# Side-chain choices for a nanobody against a DUF306 protein

The target is a DUF306 domain-containing protein from an unclassified Pseudonocardia, possibly a single domain of it.

Target sequence: MTTTPADLTGRWVPADGTAQGRAFAELADGGGWTGSDGCNRLRGTWSAGPGGAFAGTCGPTTRMACENVPIGRWFECAATAVVERDVLVLRDGAGTELARMVRGGAPGR

Starting nanobody: EVQLVESGGRLVRTGGSLRLSCAASGFTVNDYTMGWFRQAPGKEREVVAAILAGSTKAWHADSVKGRFTISRDNAKNTVYLQMNSLKPEDTAVYYCAAFKGPYIAEEGADYWGQGTQVTVSS

In silico complex, binder last:
């Protein structure tokens, strides 16, 4: 299965249920993303290429303490992003899994 | 008028180094994700590296990691590909491309340069 940009766009939440949906990332088809770590608003850019290649950035953010989910760090460290059976798996350049995410609030897509 | 012009391709020996340049006009390179592609004779054009709009964040294809580095000089509106430890299998025409969207593949590019030939000899 080859992951395409359409497979990546939209809303993703941590697969383990952390922050009960308050932590999320929304990837836009124009190459931007917005989201939350649970209490701080996040934004950045993303790109994807063949073979699951992925790169992301995270811009400046507030630093409020809560059950912070480090979505910004995941996207900044990720070298690959692959979607299998509706689970987004992010890995760094060494192949180490950074996170698993699932669709948030986008049924039937 | 948007234009991308690659330069710097030439014949080099195995193990050598070469820097390619992609000069852009008609737009600001920092506003776009920029990529380098290559096409060897009889093969499909493949992505080599990309640098994200508005940042220094870049990625490189596995076949060139540790050897090639993409970079951008905003003052010169130019993107570079530094190629080290060159191998005969790096022989190809190298193309610069600009992307309005997030998908860095041949079908996702909005603008292309004319290409510059790199030949790596034994």
């Amino acid at each position: 299965m080859t992951t395409t940009p359409a497979d990546l766009t939209g809303r993703w939440v941590p697969a383990d249920g952390t922050a009960q949906g308050r932590a999320f990332a929304e990837l836009a088809d124009g190459g931007g993303w917005t989201g939350s770590d649970g209490c701080n608003r996040l934004r950045g850019t993303w790109s994807a290429g063949p073979g699951g290649a992925f790169a992301g950035t995270c811009g400046p953010t507030t630093r409020m303490a809560c059950e912070n989910v480090p979505i910004g760090r995941w996207f900044e460290c990720a070298a690959t992003a692959v979607v299998e059976r509706d689970v987004l798996v992010l890995r760094d350049g060494a192949g180490t899994e950074l996170a698993r995410m699932v669709r948030g609030g986008a049924p039937g897509r | 008028e948007v234009q991308l012009v690659e330069s710097g391709g030439r014949l080099v020996r195995t193990g050598g180094s070469l820097r390619l340049s992609c000069a852009a006009s008609g737009f600001t390179v920092n506003d776009y994700t920029m990529g380098w592609f290559r096409q060897a004779p009889g093969k499909e054009r493949e992505v080599v590296a990309a640098i994200l709009a508005g940042s220094t964040k870049a990625w490189h294809a596995d076949s060139v990691k540790g050897r090639f580095t993409i970079s951008r000089d905003n003052a010169k509106n130019t993107v570079y590909l530094q190629m080290n430890s060159l191998k005969p299998e790096d022989t190809a025409v190298y193309y610069c491309a600009a992307f309005k969207g997030p998908y860095i593949a041949e079908e996702g590019a909005d603008y292309w340069g004319q290409g510059t030939q790199v030949t790596v000899s034994s």

The site centres on the target strand from Thr45 to Pro50. In the binder's CDR3, Pro102 and Ile104 form backbone hydrogen bonds with target Ala48, while Tyr103 reaches target Pro5. From CDR2, Leu52, Lys57 and Trp59 cover parts of that strand and the target stretch from Ala53 to Thr57. Numbering is sequential along each chain.

Nothing here is measured in a lab: every structure and outcome is a computer prediction. Each step alters the incumbent, the best binder design so far.

## Step 1

Pro102 rests against target Asp29, Gly31 and Trp46. What does Pro102→Glu do?

Prediction: The modelled interaction gets weaker, and the starting design stays. The variant has no reliable placement. A flexible, charged side chain may be a poor substitute for a rigid ring beside the target's acidic Asp29.

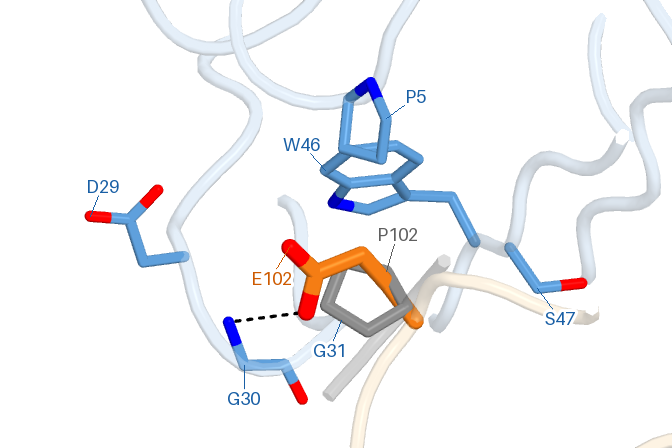
Pro102→Glu near target Asp29, Gly31 and Trp46, with the old side chain gray, the new one orange and target residues blue. Each close-up shows one of several predicted models, with close polar atoms joined by dashes; some don't hold up in repeat predictions, and the text doesn't count them.

## Step 2

Thr33, in CDR1, has no stable contact with the target. Does Thr33→Val matter?

Prediction: Predicted affinity is about the same, and the change is not kept. Valine makes no lasting contact either, so the lost hydroxyl probably has little role in this design.

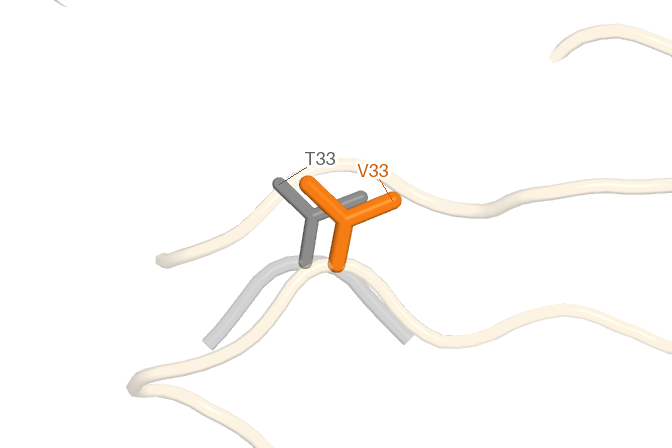
Thr33→Val, with no target residue near enough to draw.

## Step 3

Tyr103 touches target Pro5, Ala48 and Gly49. What happens when Tyr103→Phe removes its hydroxyl?

Prediction: Predicted binding holds level, so tyrosine stays. Phenylalanine meets target Pro5, Ala6, Thr9 and Trp46, and the binder's Pro102 backbone gains a hydrogen bond to target Ser47. The hydroxyl appears dispensable.

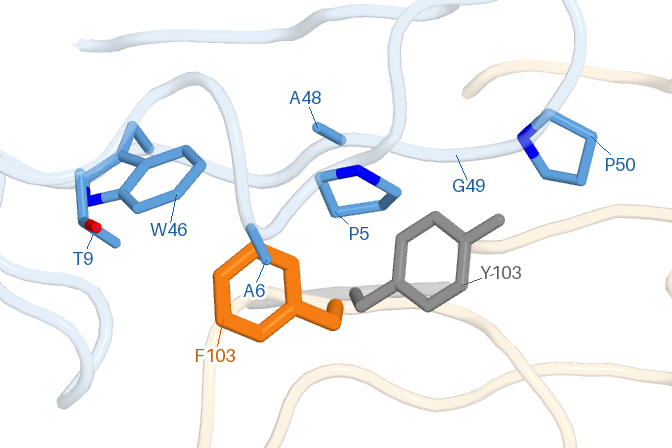
Tyr103→Phe among target Pro5, Ala6, Thr9 and Trp46.

## Step 4

The binder's Ala53, in CDR2, grazes target Thr45, and Gly108, in CDR3, has no consistent partner. How do Ala53→Val and Gly108→Tyr fare together?

Prediction: Predicted affinity rises, and both changes enter the incumbent. Val53 sits against target Thr45 and Tyr108 against target Pro5. Tyr103 now touches target Thr3 and hydrogen-bonds to its backbone, while the Pro102 backbone bonds to target Ser47. The larger side chains plausibly bury more surface, but neither can be credited alone.

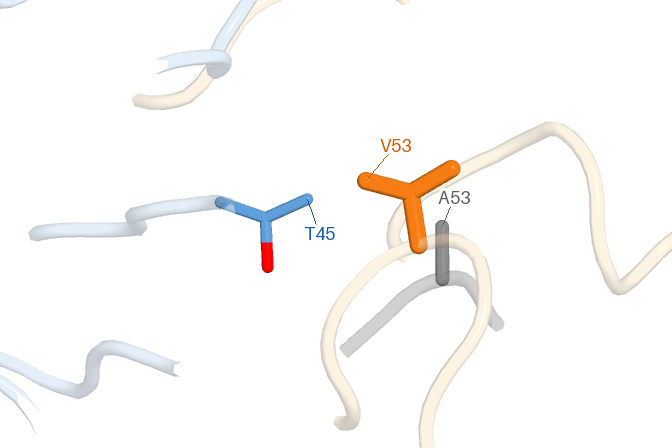
Ala53→Val beside target Thr45.

## Step 5

Ser55, in CDR2, only brushes target Thr57. What follows from Ser55→Asp?

Prediction: The modelled interaction is essentially unchanged, and serine remains. Aspartate does lean on target Thr57, but this contact apparently adds little.

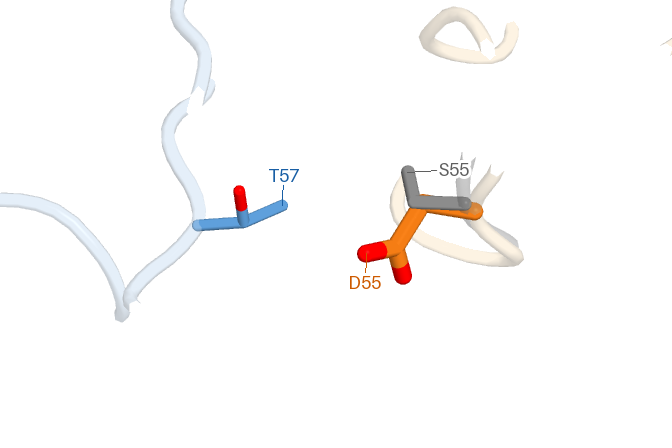
Ser55→Asp beside target Thr57.

## Step 6

In the incumbent, Ile104 engages the target only through its backbone hydrogen bond with Ala48. What is the effect of Ile104→Phe?

Prediction: Predicted binding is much stronger, and Phe104 is carried forward. It keeps the bond and lies across target Ser47, Ala48, Gly49, Pro50 and Ala53. These small residues likely offer a shallow surface that suits a flat ring.

Elsewhere, binder Thr33 gains a hydrogen bond to target Ser47, Tyr103 gains one to the target's Pro5 backbone, and Ala105 meets target Pro50. Binder Val53 loses target Thr45, and Trp59 loses target Gly49 and Ala55.

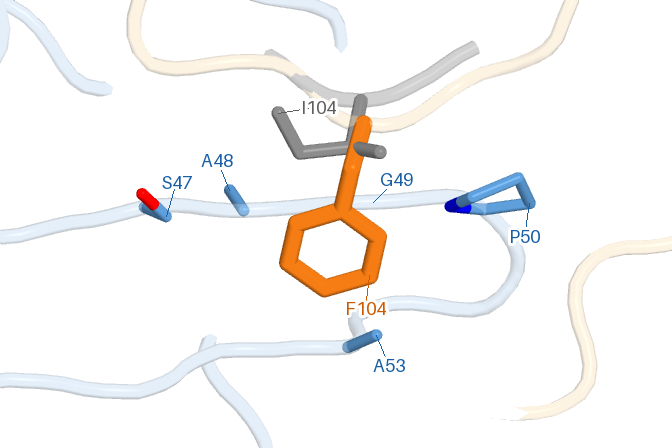
Ile104→Phe with target Ser47 through Pro50 and Ala53.

## Step 7

Lys57 touches target Ala55 and Thr57 and hydrogen-bonds to the target backbone at Gly56 and Glu76. Tyr103 contacts target Thr4, Pro5, Trp46 and Ala48. What do Lys57→Ser and Tyr103→Trp do?

Prediction: Predicted affinity hardly moves, and neither is adopted. Ser57 keeps only the bond to target Gly56. Trp103 adds target Leu8 but gives up the bond to target Pro5. Both changes may be harmless, or a gain may offset a loss.

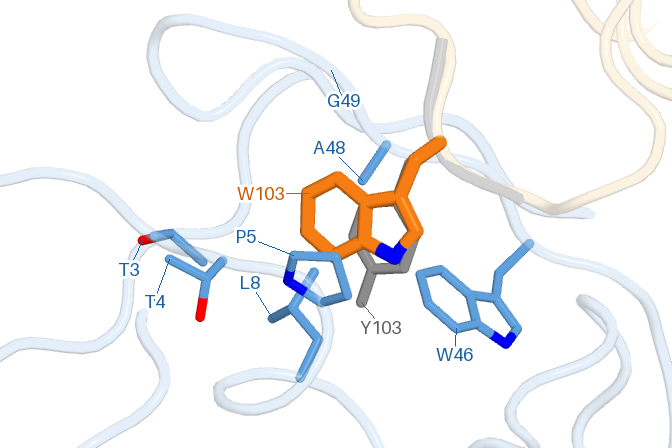
Tyr103→Trp among target Thr4, Pro5, Leu8 and Trp46.

## Step 8

Phe104 covers target Ser47 through Pro50, plus Ala53. How does Phe104→Leu compare?

Prediction: Predicted binding is weaker, so phenylalanine stays. Leucine retains the backbone bond but reaches only target Ser47 and Ala48, suggesting that hydrophobicity cannot replace the ring's breadth.

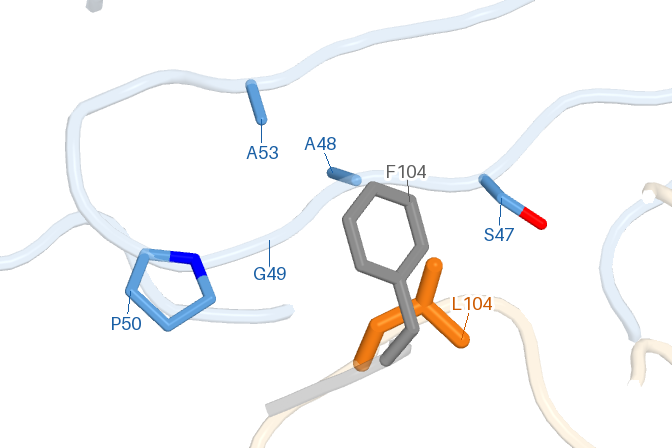
Phe104→Leu with target Ser47 through Pro50 and Ala53.

## Step 9

Tyr108 lies against target Pro5. What comes of Tyr108→Asn?

Prediction: The modelled interaction is about as strong as before, and the incumbent stands. Asparagine has no persistent contact, so the tyrosine's packing seems to contribute little in this design.

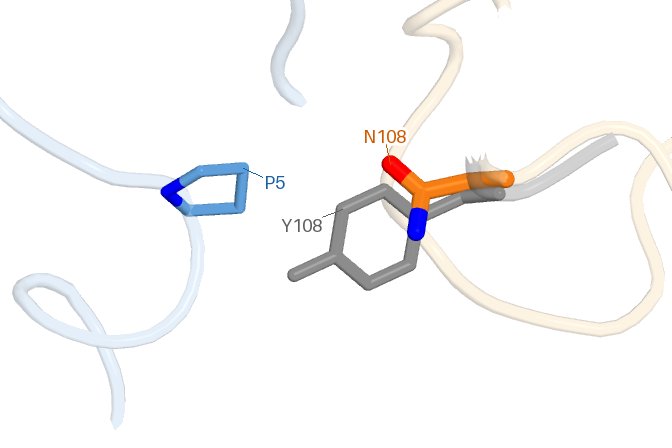
Tyr108→Asn near target Pro5.

## Step 10

Leu52 contacts target Trp46, Ser47, Ala55 and Gly56, while Phe104 spans the patch around target Gly49. What results from Leu52→Val with Phe104→Leu?

Prediction: Predicted affinity falls sharply, and the pair is dropped. No dependable pose emerges. Leu104 alone costs less in step 8, so shortening residue 52 probably removes further packing.

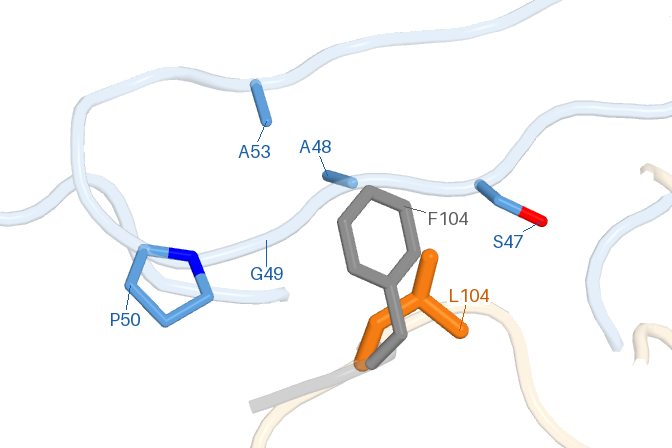
Phe104→Leu beside target Ser47, Ala48, Gly49, Pro50 and Ala53.

## Step 11

Pro102 touches target Asp29 through Gly31 and Trp46, and Phe104 lies along target Ser47 through Pro50. What about Pro102→Ala with Phe104→Trp?

Prediction: The modelled interaction gets weaker, leaving the incumbent in place. Ala102 gains a backbone bond with target Asp29 but packs only against target Trp46. Trp104 trades target Pro50 for Phe54, and Tyr103 shifts its contacts. Lost proline packing, added bulk or both could be responsible.

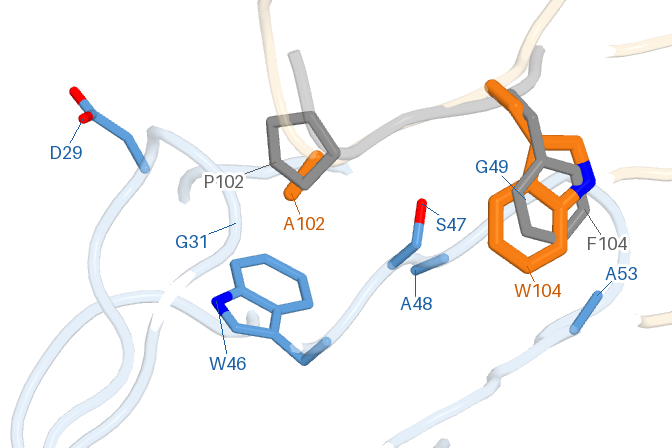
Pro102→Ala and Phe104→Trp with target Asp29, Gly31 and Trp46 through Gly49.

## Step 12

Tyr103 meets target Thr4, Pro5, Trp46 and Ala48 and bonds to the Pro5 backbone. Where does Tyr103→Pro lead?

Prediction: Predicted binding is far weaker, and tyrosine is retained. The binder cannot be placed with confidence. Proline removes the aromatic ring and constrains the backbone, which may disturb both neighbours' bonds to target Ala48.

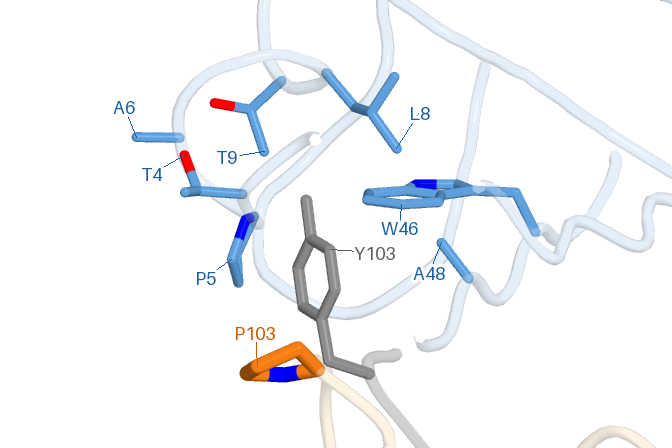
Tyr103→Pro, overlaid on the incumbent's pose, near target Thr4, Pro5, Trp46 and Ala48.

## Step 13

Phe104 rests on target Ser47 through Pro50 and Ala53. What does Phe104→Trp do by itself?

Prediction: Predicted affinity falls steeply, and the change is discarded. Tryptophan keeps those contacts and adds target Phe54, but Thr33 loses its bond to target Ser47 and Leu52 loses target Trp46. The larger ring may displace other parts of the binder. The contacts do not explain the milder loss alongside Ala102 in step 11.

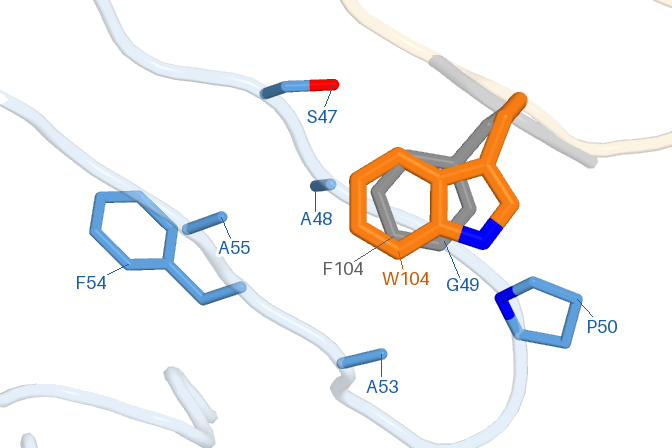
Phe104→Trp with target Ser47 through Pro50 and Ala53 through Ala55.

## Step 14

Phe104 presents a nonpolar face to the same target patch. How does Phe104→Asn fare?

Prediction: The modelled interaction gets much weaker, so Phe104 remains. The variant's pose is uncertain. A small polar amide presumably covers too little and is costly to take out of water.

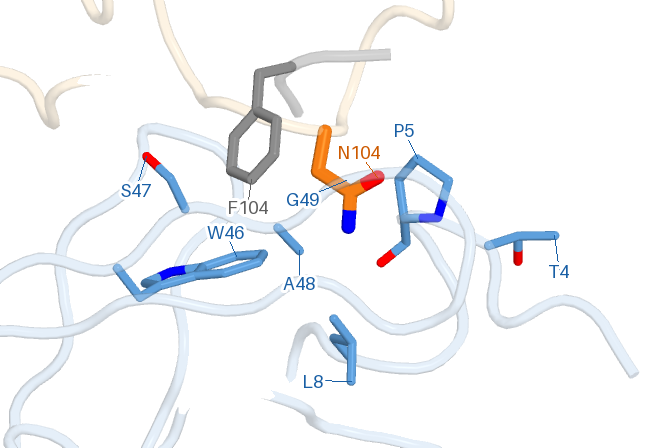
Phe104→Asn, overlaid on the incumbent's pose, near target Pro5 and Trp46 through Gly49.

## Step 15

Pro102 sits against the target's Asp29 loop, Tyr103 against target Thr4, Pro5 and Ala48, and both against target Trp46. What happens with Pro102→Gln and Tyr103→Asn?

Prediction: Predicted binding is weaker, and neither change survives. Gln102 touches target Gly30, Gly31 and Trp46 and bonds to the Gly30 backbone. Asn103 reaches only target Pro5, which Tyr108 no longer contacts. The new bond probably cannot repay the lost packing, though the two changes' effects are not separable.

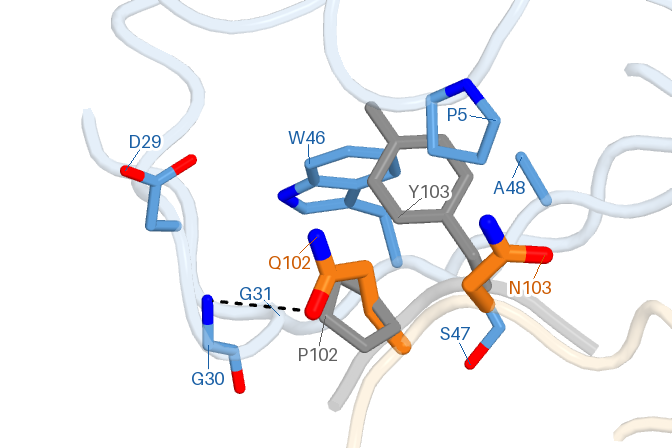
Pro102→Gln and Tyr103→Asn with target Pro5, Asp29 through Gly31 and Trp46.

## Step 16

Thr33 now hydrogen-bonds to target Ser47. What does Thr33→Val do in this setting?

Prediction: Predicted affinity rises, and Val33 joins the incumbent. Valine only skims target Ser47. Tyr103 moves its hydrogen bond from the target's Pro5 backbone to that of Thr3, gains packing with target Thr3 and Gly49, and leaves target Trp46.

Valine's own contact does not explain the gain, although it may let CDR3 settle differently. The same change is neutral in step 2, so its value appears to depend on the surrounding residues.

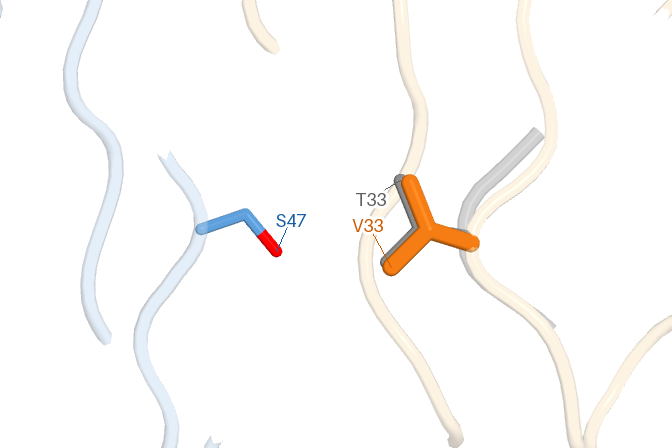
Thr33→Val beside target Ser47.

## Step 17

With Val33 present, Phe104 contacts target Ser47, Ala48, Gly49 and Ala53. How does Phe104→Trp compare here?

Prediction: Predicted binding is far weaker, and the incumbent holds. Tryptophan touches the same residues, and Pro102 gains target Ser47. However, Leu52 loses target Ser47 and Gly56, and Lys57 loses target Thr57. The extra bulk again seems to loosen CDR2.

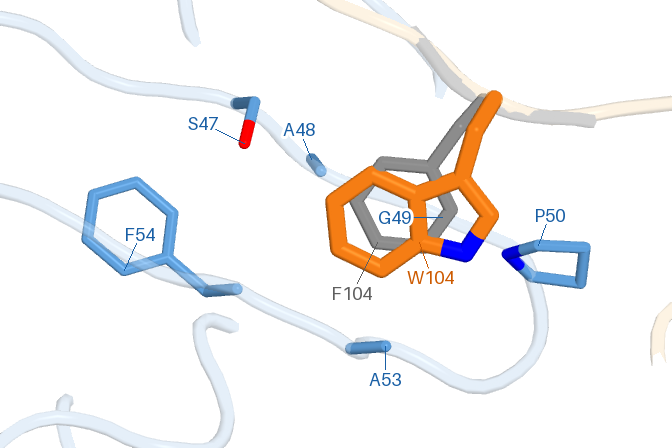
Phe104→Trp with target Ser47 through Pro50, Ala53 and Phe54.

## Step 18

Leu52 nestles against target Ser47, Ala55 and Gly56. What is the effect of Leu52→Asn?

Prediction: The modelled interaction gets weaker, so leucine stays. Asparagine hydrogen-bonds to target Thr45, Ser47 and the Ala55 backbone, while Pro102 loses target Gly30. Such bonds largely replace bonds to water, and here they seem worth less than nonpolar packing.

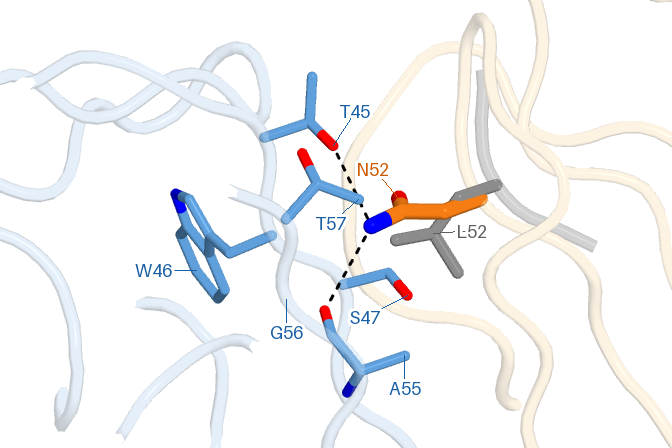
Leu52→Asn among target Thr45, Ser47, Ala55 and Gly56.

## Step 19

Lys57 lies along target Ala55 and Thr57 and bonds to the target's Gly56 and Glu76 backbones. Phe104 covers target Ser47 through Gly49 and Ala53. What do Lys57→Leu and Phe104→Met do together?

Prediction: Predicted affinity falls a long way, and both are rejected. There is no trustworthy pose to inspect. Leucine cannot make side-chain hydrogen bonds and methionine lacks a flat ring, so either could contribute.

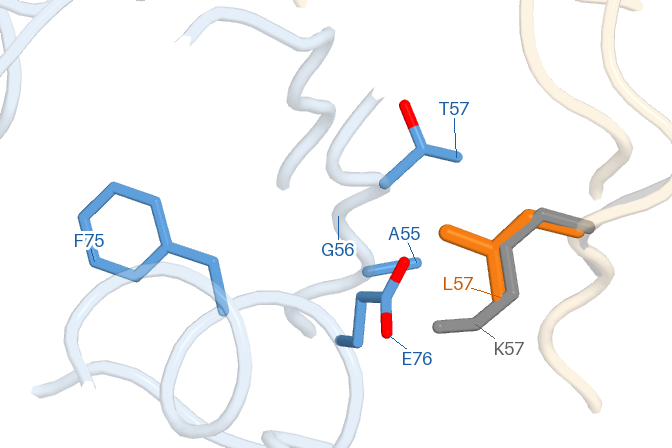
Lys57→Leu, overlaid on the incumbent's pose, near target Ala55 through Thr57, Phe75 and Glu76.

## The resulting design

The best design is the incumbent from step 16, carrying Thr33→Val, Ala53→Val, Ile104→Phe and Gly108→Tyr. Its predicted binding is much stronger than the starting design's, and its interface is modelled with moderate confidence.

Final nanobody: EVQLVESGGRLVRTGGSLRLSCAASGFTVNDYVMGWFRQAPGKEREVVAAILVGSTKAWHADSVKGRFTISRDNAKNTVYLQMNSLKPEDTAVYYCAAFKGPYFAEEYADYWGQGTQVTVSS

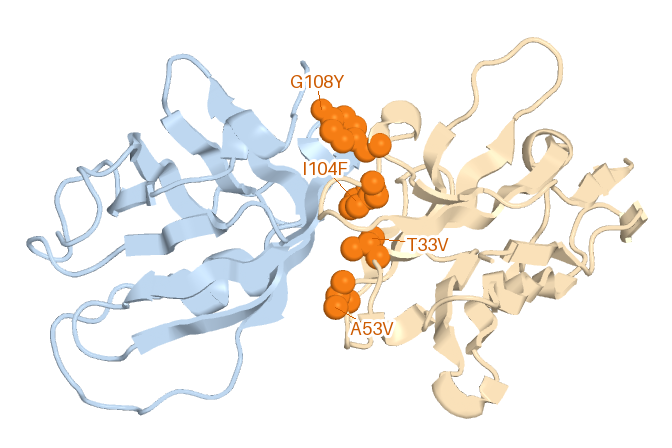
The final complex, with the target pale blue, the binder pale orange and side chains that differ from the start as orange spheres.

## What this target wants from a binder

The predictions favor a CDR3 that pairs its backbone with target Ala48 and covers the nearby surface with rings. Binder position 104 shows the clearest preference, for phenylalanine: isoleucine and leucine cover less, while tryptophan appears too bulky. Proline is favored at 102. Position 103 suits an aromatic residue, with phenylalanine matching tyrosine and tryptophan tolerated in a paired change.

In CDR2, the predictions favor leucine at 52. Lys57 supplies hydrogen bonds to the target backbone, although serine is tolerated alongside Trp103. In CDR1, Val33 helps once the other retained changes are present. Val53 and Tyr108 help as a pair, but 108 later accepts asparagine, and 55 takes serine or aspartate.

The predictions argue against glutamate at 102, proline at 103, tryptophan at 104, and asparagine in place of nonpolar packing at 52 or 104.